A methionine on one of the target's helices lies in the middle of the binding site, with nonpolar neighbors on one side and glutamates on the other. The target is a response regulatory domain-containing protein from Candidatus Marinimicrobia, and the design is a 72-residue minibinder.

Target sequence: MNQTEKTFADYKGTENVLVVEDEEMTRNMVTEILEGLGYTVLNAPNAETAIEISDDFEDDIHLLLSDVIMPLMNGKQLSNQLAMSRPTMKVLFMSGYTDNMLAPYGILEENIHFLQKPFSVKILTQKVRETLDS

Starting binder sequence: ELVEFPEEEEPYAVQALLKAARGSRELARHFLRNPEDARELVDIFKRHPAGSPEAERLAREIARRVERRLRQ

This is the structural model for those sequences.
């Protein structure tokens, strides 16, 4: 159930977010939205680059915001790998598929945070804050 | 700082912004923070289905106008 009484001010933050999205237009838009709310955003077009960024980044990464379906290494595999060195990092997946289409990727459990594409600015920012606060 | 869209316009906002910015972070930043230009984009996508050649053309015209202003 959405809480439609909240505004963008309720979703601001200063946390470090790693955004992994292979489509450049979406990656840049998500980056600009989250930076506009105060987050520090690291972004990558794929899982390999995301791992390089994580290995080089000397501060905490508080949230991984990643596509589920990516070539070579999917979002779940990426999250598992990053969790080995960053066990407190939260994870939020993005997908254009319904829950039934995501079952093969192991993402349907109740404790997995998920963002359905296409999403609105409000839903994106709300879900990011909720995941960080979980 | 971010433009807030009325609830009825939220379904169109990201799509409109994606089409107008076309990967440009500068354009995305502008539309996310300029309500007049953002509303113009959203109104186009409310009237035209996603992927419409007319909506895309109109969004490009708005983007070009904004680009000229940003270069000044």
């Amino acid at each position: 159930m959405n809480q439609t009484e909240k505004t963008f001010a309720d979703y601001k933050g200063t946390e470090n977010v790693l955004v992994v999205e292979d489509e450049e237009m979406t990656r840049n838009m998500v980056t600009e939205i989250l930076e506009g709310l105060g987050y520090t955003v690291l972004n990558a077009p794929n899982a390999e680059t995301a791992i390089e960024i994580s290995d080089d980044f000397e501060d905490d990464i508080h949230l991984l915001l990643s596509d589920v379906i990516m070539p070579l290494m999917n979002g779940k595999q990426l999250s598992n790998q990053l969790a080995m060195s960053r066990p407190t990092m939260k994870v939020l997946f993005m997908s254009g598929y319904t829950d039934n289409m995501l079952a093969p990727y192991g993402i349907l459990e109740e404790n997995i945070h998920f963002l359905q594409k296409p999403f609105s600015v409000k839903i994106l920012t709300q879900k990011v804050r909720e995941t960080l606060d979980s | 700082e971010l433009v807030e869209f009325p609830e009825e316009e939220e379904p169109y906002a990201v799509q409109a912004l994606l089409k107008a910015a076309r990967g440009s972070r500068e354009l995305a930043r502008h539309f996310l923070r300029n309500p007049e230009d953002a509303r113009e984009l959203v109104d186009i996508f409310k009237r035209h289905p996603a992927g419409s050649p007319e909506a895309e053309r109109l969004a490009r015209e708005i983007a070009r106008r904004v680009e000229r202003r940003l270069r000044q």

All structures and outcomes here are computed, and none has been confirmed by experiment. Each variant is made from the best design so far, called the parent, and compared with it.

Binder E4, in the N-terminal loop, rests against target F8. Is the E4L variant predicted to be a stronger binder than the parent, or a weaker one? A weaker one. It has no reliable pose to inspect, but a charged side chain may suit this loop position better than a nonpolar one, even beside an aromatic ring.

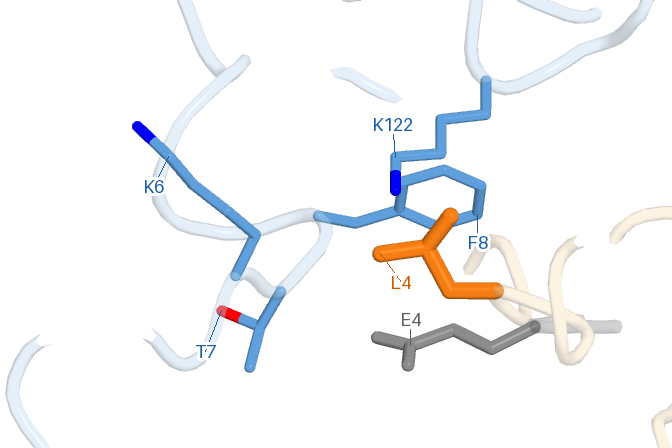
E4L near target K6, T7, F8 and K122, with the old side chain gray, the new one orange and target residues blue. Dashes in these pictures mark polar contacts in a single prediction; the text counts only contacts that most of the models share.

Binder L32, in helix 2, sits against target M29, E32 and I33. How should the L32W variant rank against the parent in predicted binding? Far below it. The binder can no longer be placed with confidence, perhaps because the bulky indole does not fit a space that accommodates leucine.

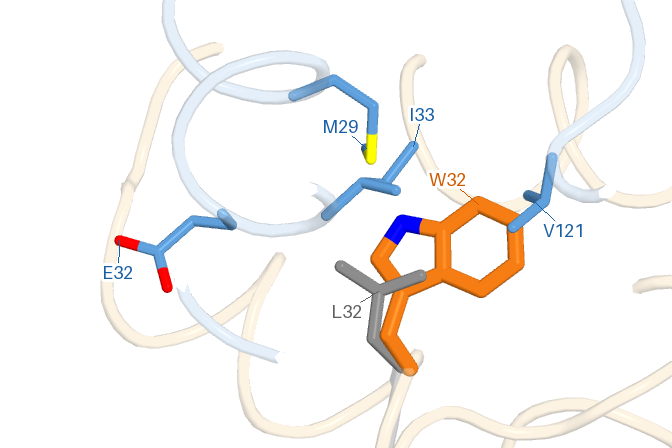
L32W laid onto the parent's pose, with target M29, E32, I33 and V121.

Binder R29, also in helix 2, leans on target E32 and forms a salt bridge with it. Is any binding benefit expected from R29H? No benefit and no harm, so the parent stays. Histidine hydrogen bonds to E32 while binder R33 picks up a salt bridge to the same glutamate, which probably compensates.

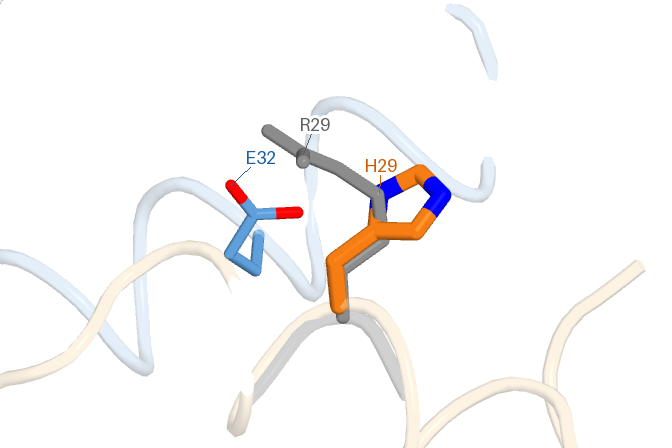
R29H beside target E32.

Binder L2, in the N-terminal loop, contacts target F8 and L37. Is L2M harmful or helpful to the modelled complex? Harmful. No trustworthy pose emerges, though branched leucine may fit this nonpolar patch better than the more flexible methionine.

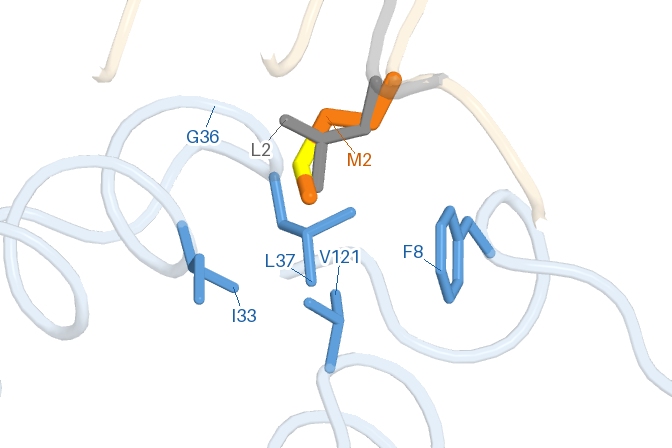
L2M with target F8, I33, G36, L37 and V121.

Binder V14, in helix 1, touches target S120 and V121. For predicted binding, is V14Y an upgrade or a downgrade? A large upgrade, and this variant becomes the parent. Tyrosine keeps the old contacts and also reaches target M29, I33 and F119, while binder E4 gains a contact with target T7. The ring appears to cover a hydrophobic surface that valine is too short to reach.

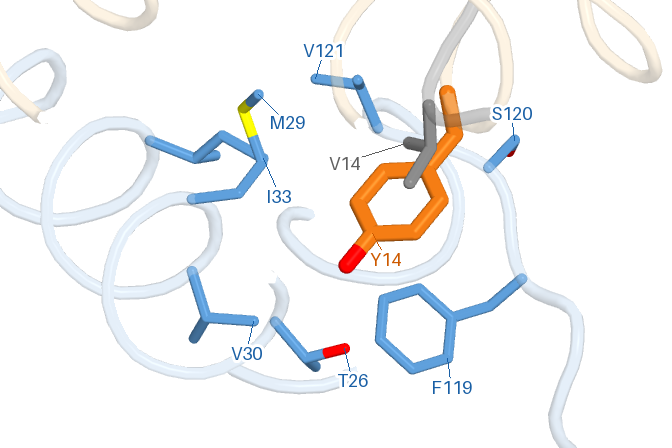
V14Y with target T26, M29, V30, I33, F119, S120 and V121.

L32A shortens the binder leucine that meets target M29, E32 and I33. Should this variant be expected to bind more strongly than the parent, which now carries Y14, or more weakly? Much more weakly. Its placement is uncertain, but alanine probably leaves a gap. Since tryptophan also fares badly, the position seems to need a side chain of about leucine's size.

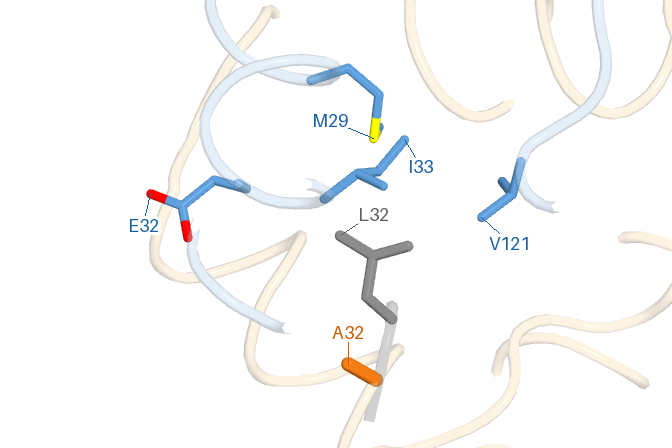
L32A superimposed on the parent's pose, with target M29, E32, I33 and V121.

R29P replaces the binder arginine paired with target E32. Where does this variant rank against the parent in computed binding? Far below, with no dependable pose. Histidine is tolerated here in the earlier parent, so losing arginine is unlikely to be the whole explanation. Proline lacks the backbone NH needed for helical hydrogen bonding and probably disrupts helix 2.

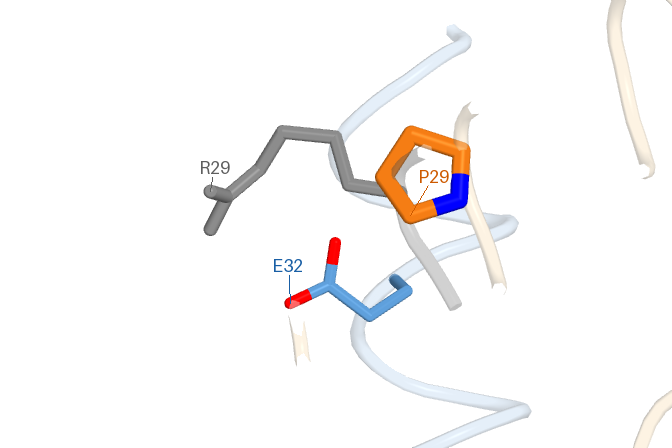
R29P next to target E32.

Binder I62, in helix 4, has no consistent contact with the target. Does I62V bring any predicted binding benefit? It neither helps nor hurts, and is not kept. Valine also stays clear of the interface, although binder L2 gains a contact with target G36. Removing a single carbon away from the site apparently matters little.

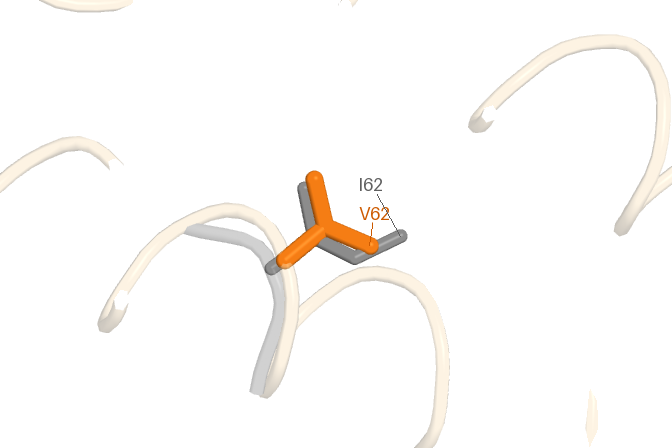
I62V, with no target residue close enough to draw.

Binder R25, near the start of helix 2, lies against target N28 and E32 and forms salt bridges with E32 and E35. Does R25P help or harm the predicted complex? It harms it greatly. Proline still touches N28 and E32, but the salt bridges are gone. Losing the positive charge beside these glutamates is a likely cause, and proline's rigid backbone may add to the cost.

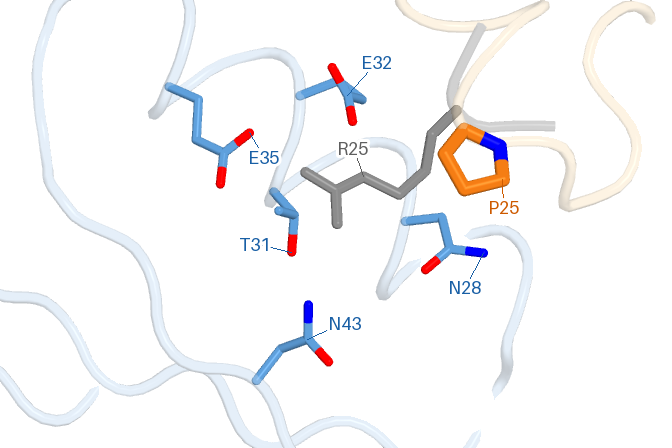
R25P with target N28, T31, E32, E35 and N43.

Binder P35, in helix 3, makes no lasting contact with the target. Is P35R an upgrade or a downgrade for modelled binding? An upgrade, and R35 joins Y14 in the parent. Arginine makes no lasting contact either, so the contacts do not explain the gain. An effect on helix geometry or overall charge is possible.

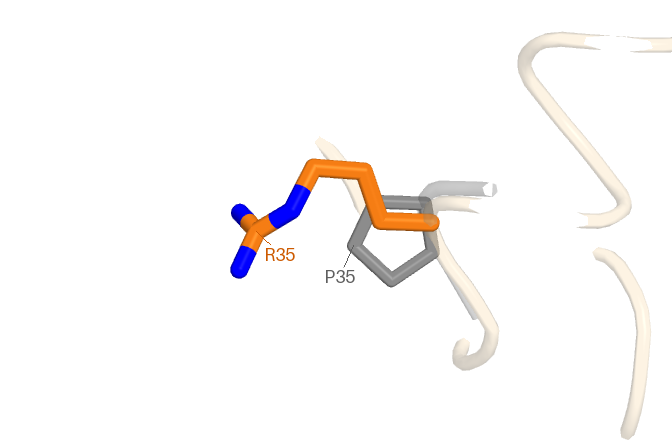
P35R, with no target residue within drawing range.

Binder L18, in helix 1, nestles against target M25 and M29. Which better describes the L18P variant, a stronger predicted binder than the parent or a weaker one? A far weaker one. Proline still touches these methionines, but binder Y14 loses target M29 and picks up P118. This suggests that proline distorts helix 1 and shifts the tyrosine one turn away.

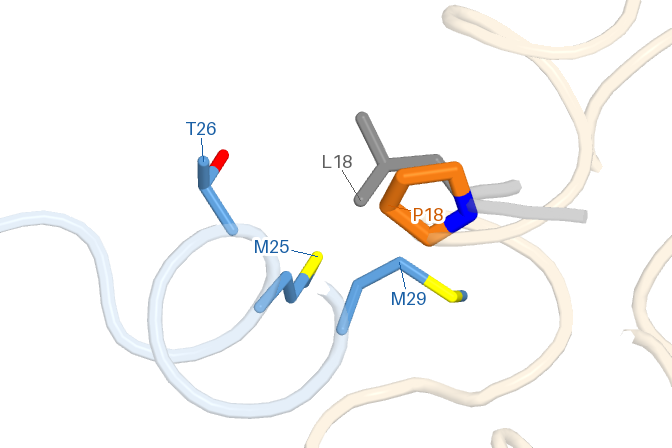
L18P with target M25, T26 and M29.

In the current parent, binder R25 touches target N28, T31 and E32 and pairs its charge with E32 and E35. How should R25S rank against that parent in predicted binding? Below it. Serine retains only a contact with E32. Short and neutral, it presumably cannot replace either the reach or the charge of arginine.

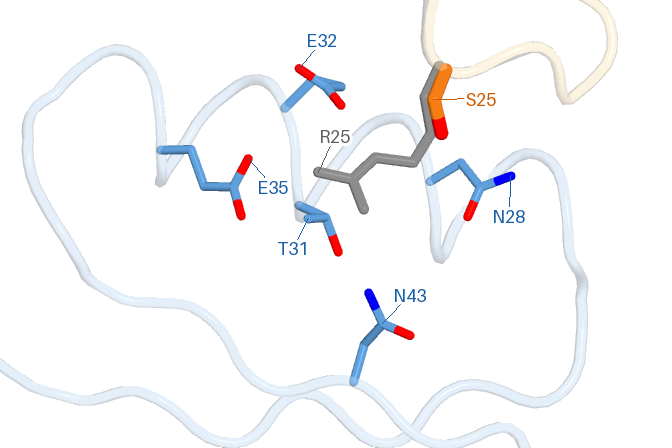
R25S near target N28, T31, E32, E35 and N43.

R25N puts an amide in place of the same binder arginine, the partner of target E32 and E35. Is any binding benefit predicted? None; it is a serious liability. The pose is too uncertain to read. Loss of charge would fit proline, serine and asparagine alike, though it does not explain why serine costs less.

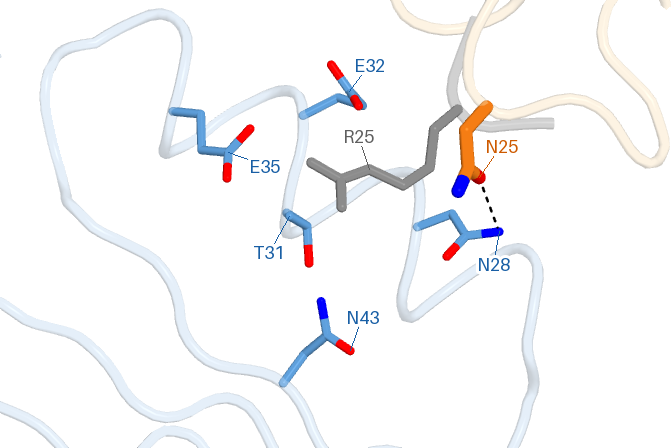
R25N alongside target N28, T31, E32, E35 and N43.

Binder V3, in the N-terminal loop, only grazes target F8. Is V3P harmful or helpful to the computed complex? Very harmful. Proline grazes F8 too, so direct contacts offer no explanation. It may restrict the backbone that positions binder L2 and E4 against the target.

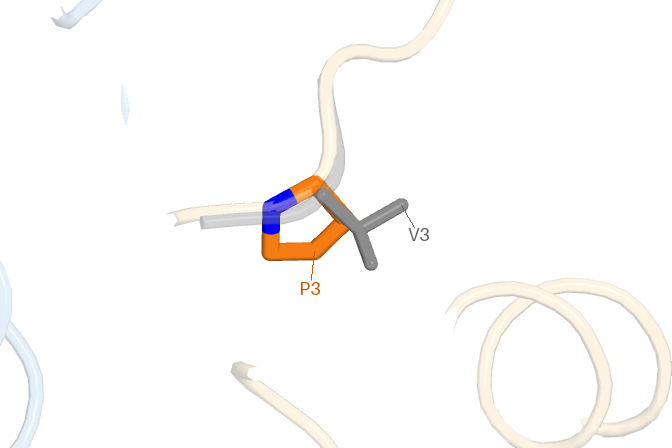
V3P, with no target residue near enough to be shown.

Binder R33, in helix 2, lightly brushes target E32 and G36. For expected binding, is R33G an upgrade or a downgrade? Neither; it is a sideways move, and the parent keeps R33. Glycine has no regular contact with the target. This arginine seems dispensable while binder R25 and R29 are there to engage target E32.

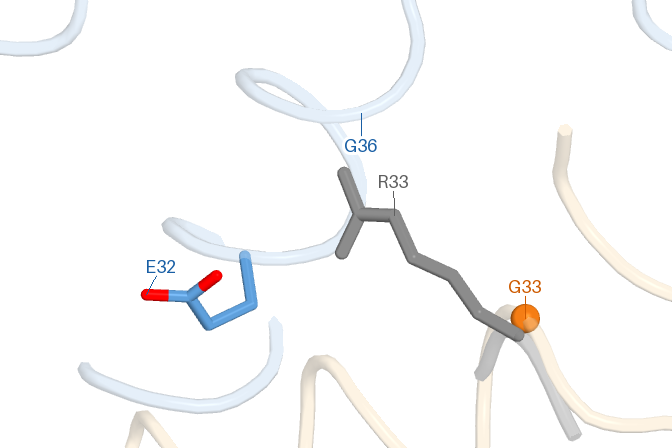
R33G with target E32 and G36.

Binder L17, in helix 1, presses against target M29. Is the L17F variant predicted to bind more strongly than the parent, or more weakly? More strongly, and F17 is carried forward. Its partner is still M29, so the gain may come from a better fit at an existing contact. Aromatic rings often sit favorably against the polarizable sulfur of methionine.

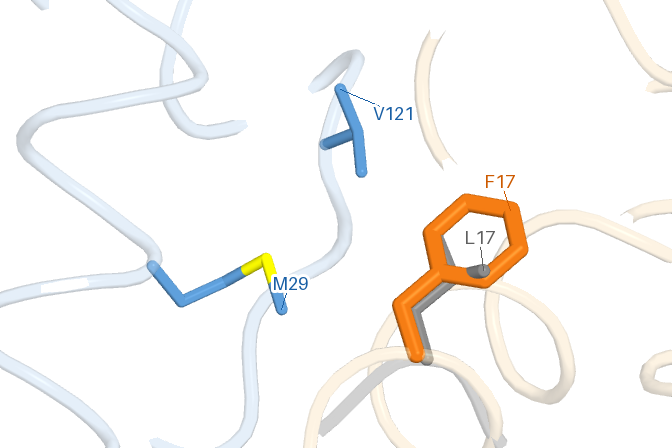
L17F with target M29 and V121.

Binder Y14 spans target M29, I33, F119, S120 and V121. Where should Y14I rank against the parent in modelled binding? Far below it. Isoleucine touches only S120 and V121, just as the starting valine does, and binder E4 loses a salt bridge to target K122. Nonpolar character alone is apparently not enough here, since neither branched side chain has the reach of the ring.

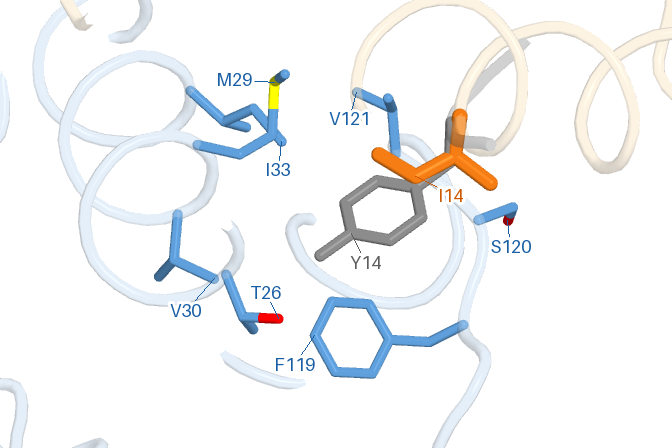
Y14I with target T26, M29, V30, I33, F119, S120 and V121.

The best design overall carries V14Y/L17F/P35R. It ranks far above the starting design in predicted binding, and its interface is modelled with confidence.

Final binder sequence: ELVEFPEEEEPYAYQAFLKAARGSRELARHFLRNREDARELVDIFKRHPAGSPEAERLAREIARRVERRLRQ

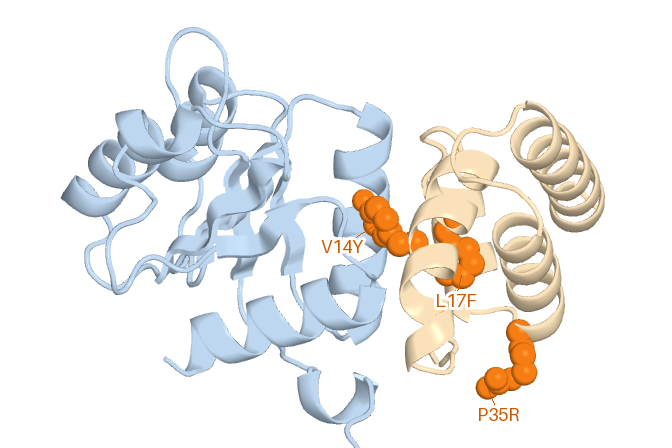
The whole final complex, with the target pale blue, the binder pale orange and the side chains changed by V14Y/L17F/P35R as orange spheres.

The predictions favor a binder that surrounds target M29 with well-fitted nonpolar and aromatic side chains. Binder position 14 does best with tyrosine, which reaches from target S120 and V121 across to M29, I33 and F119. Phenylalanine is preferred to leucine at binder position 17, while leucine serves at 18, against target M25 and M29, and at 32, where much larger and much smaller replacements both fare poorly.

Beside this patch, the predictions favor arginine at binder position 25 to pair with target E32 and E35. Binder position 29 accepts arginine or histidine as a partner for target E32, and positions 33 and 62 tolerate the mutations tried. The binder's N-terminal loop does best keeping L2 against target F8 and L37, and E4 near target F8 and K122. Arginine is also favored at binder position 35, for reasons the contacts do not reveal. The binder changes to avoid are small branched side chains at 14, neutral ones at 25, large changes of size at 32, methionine at 2, leucine at 4, and proline at 3, 18, 25 or 29.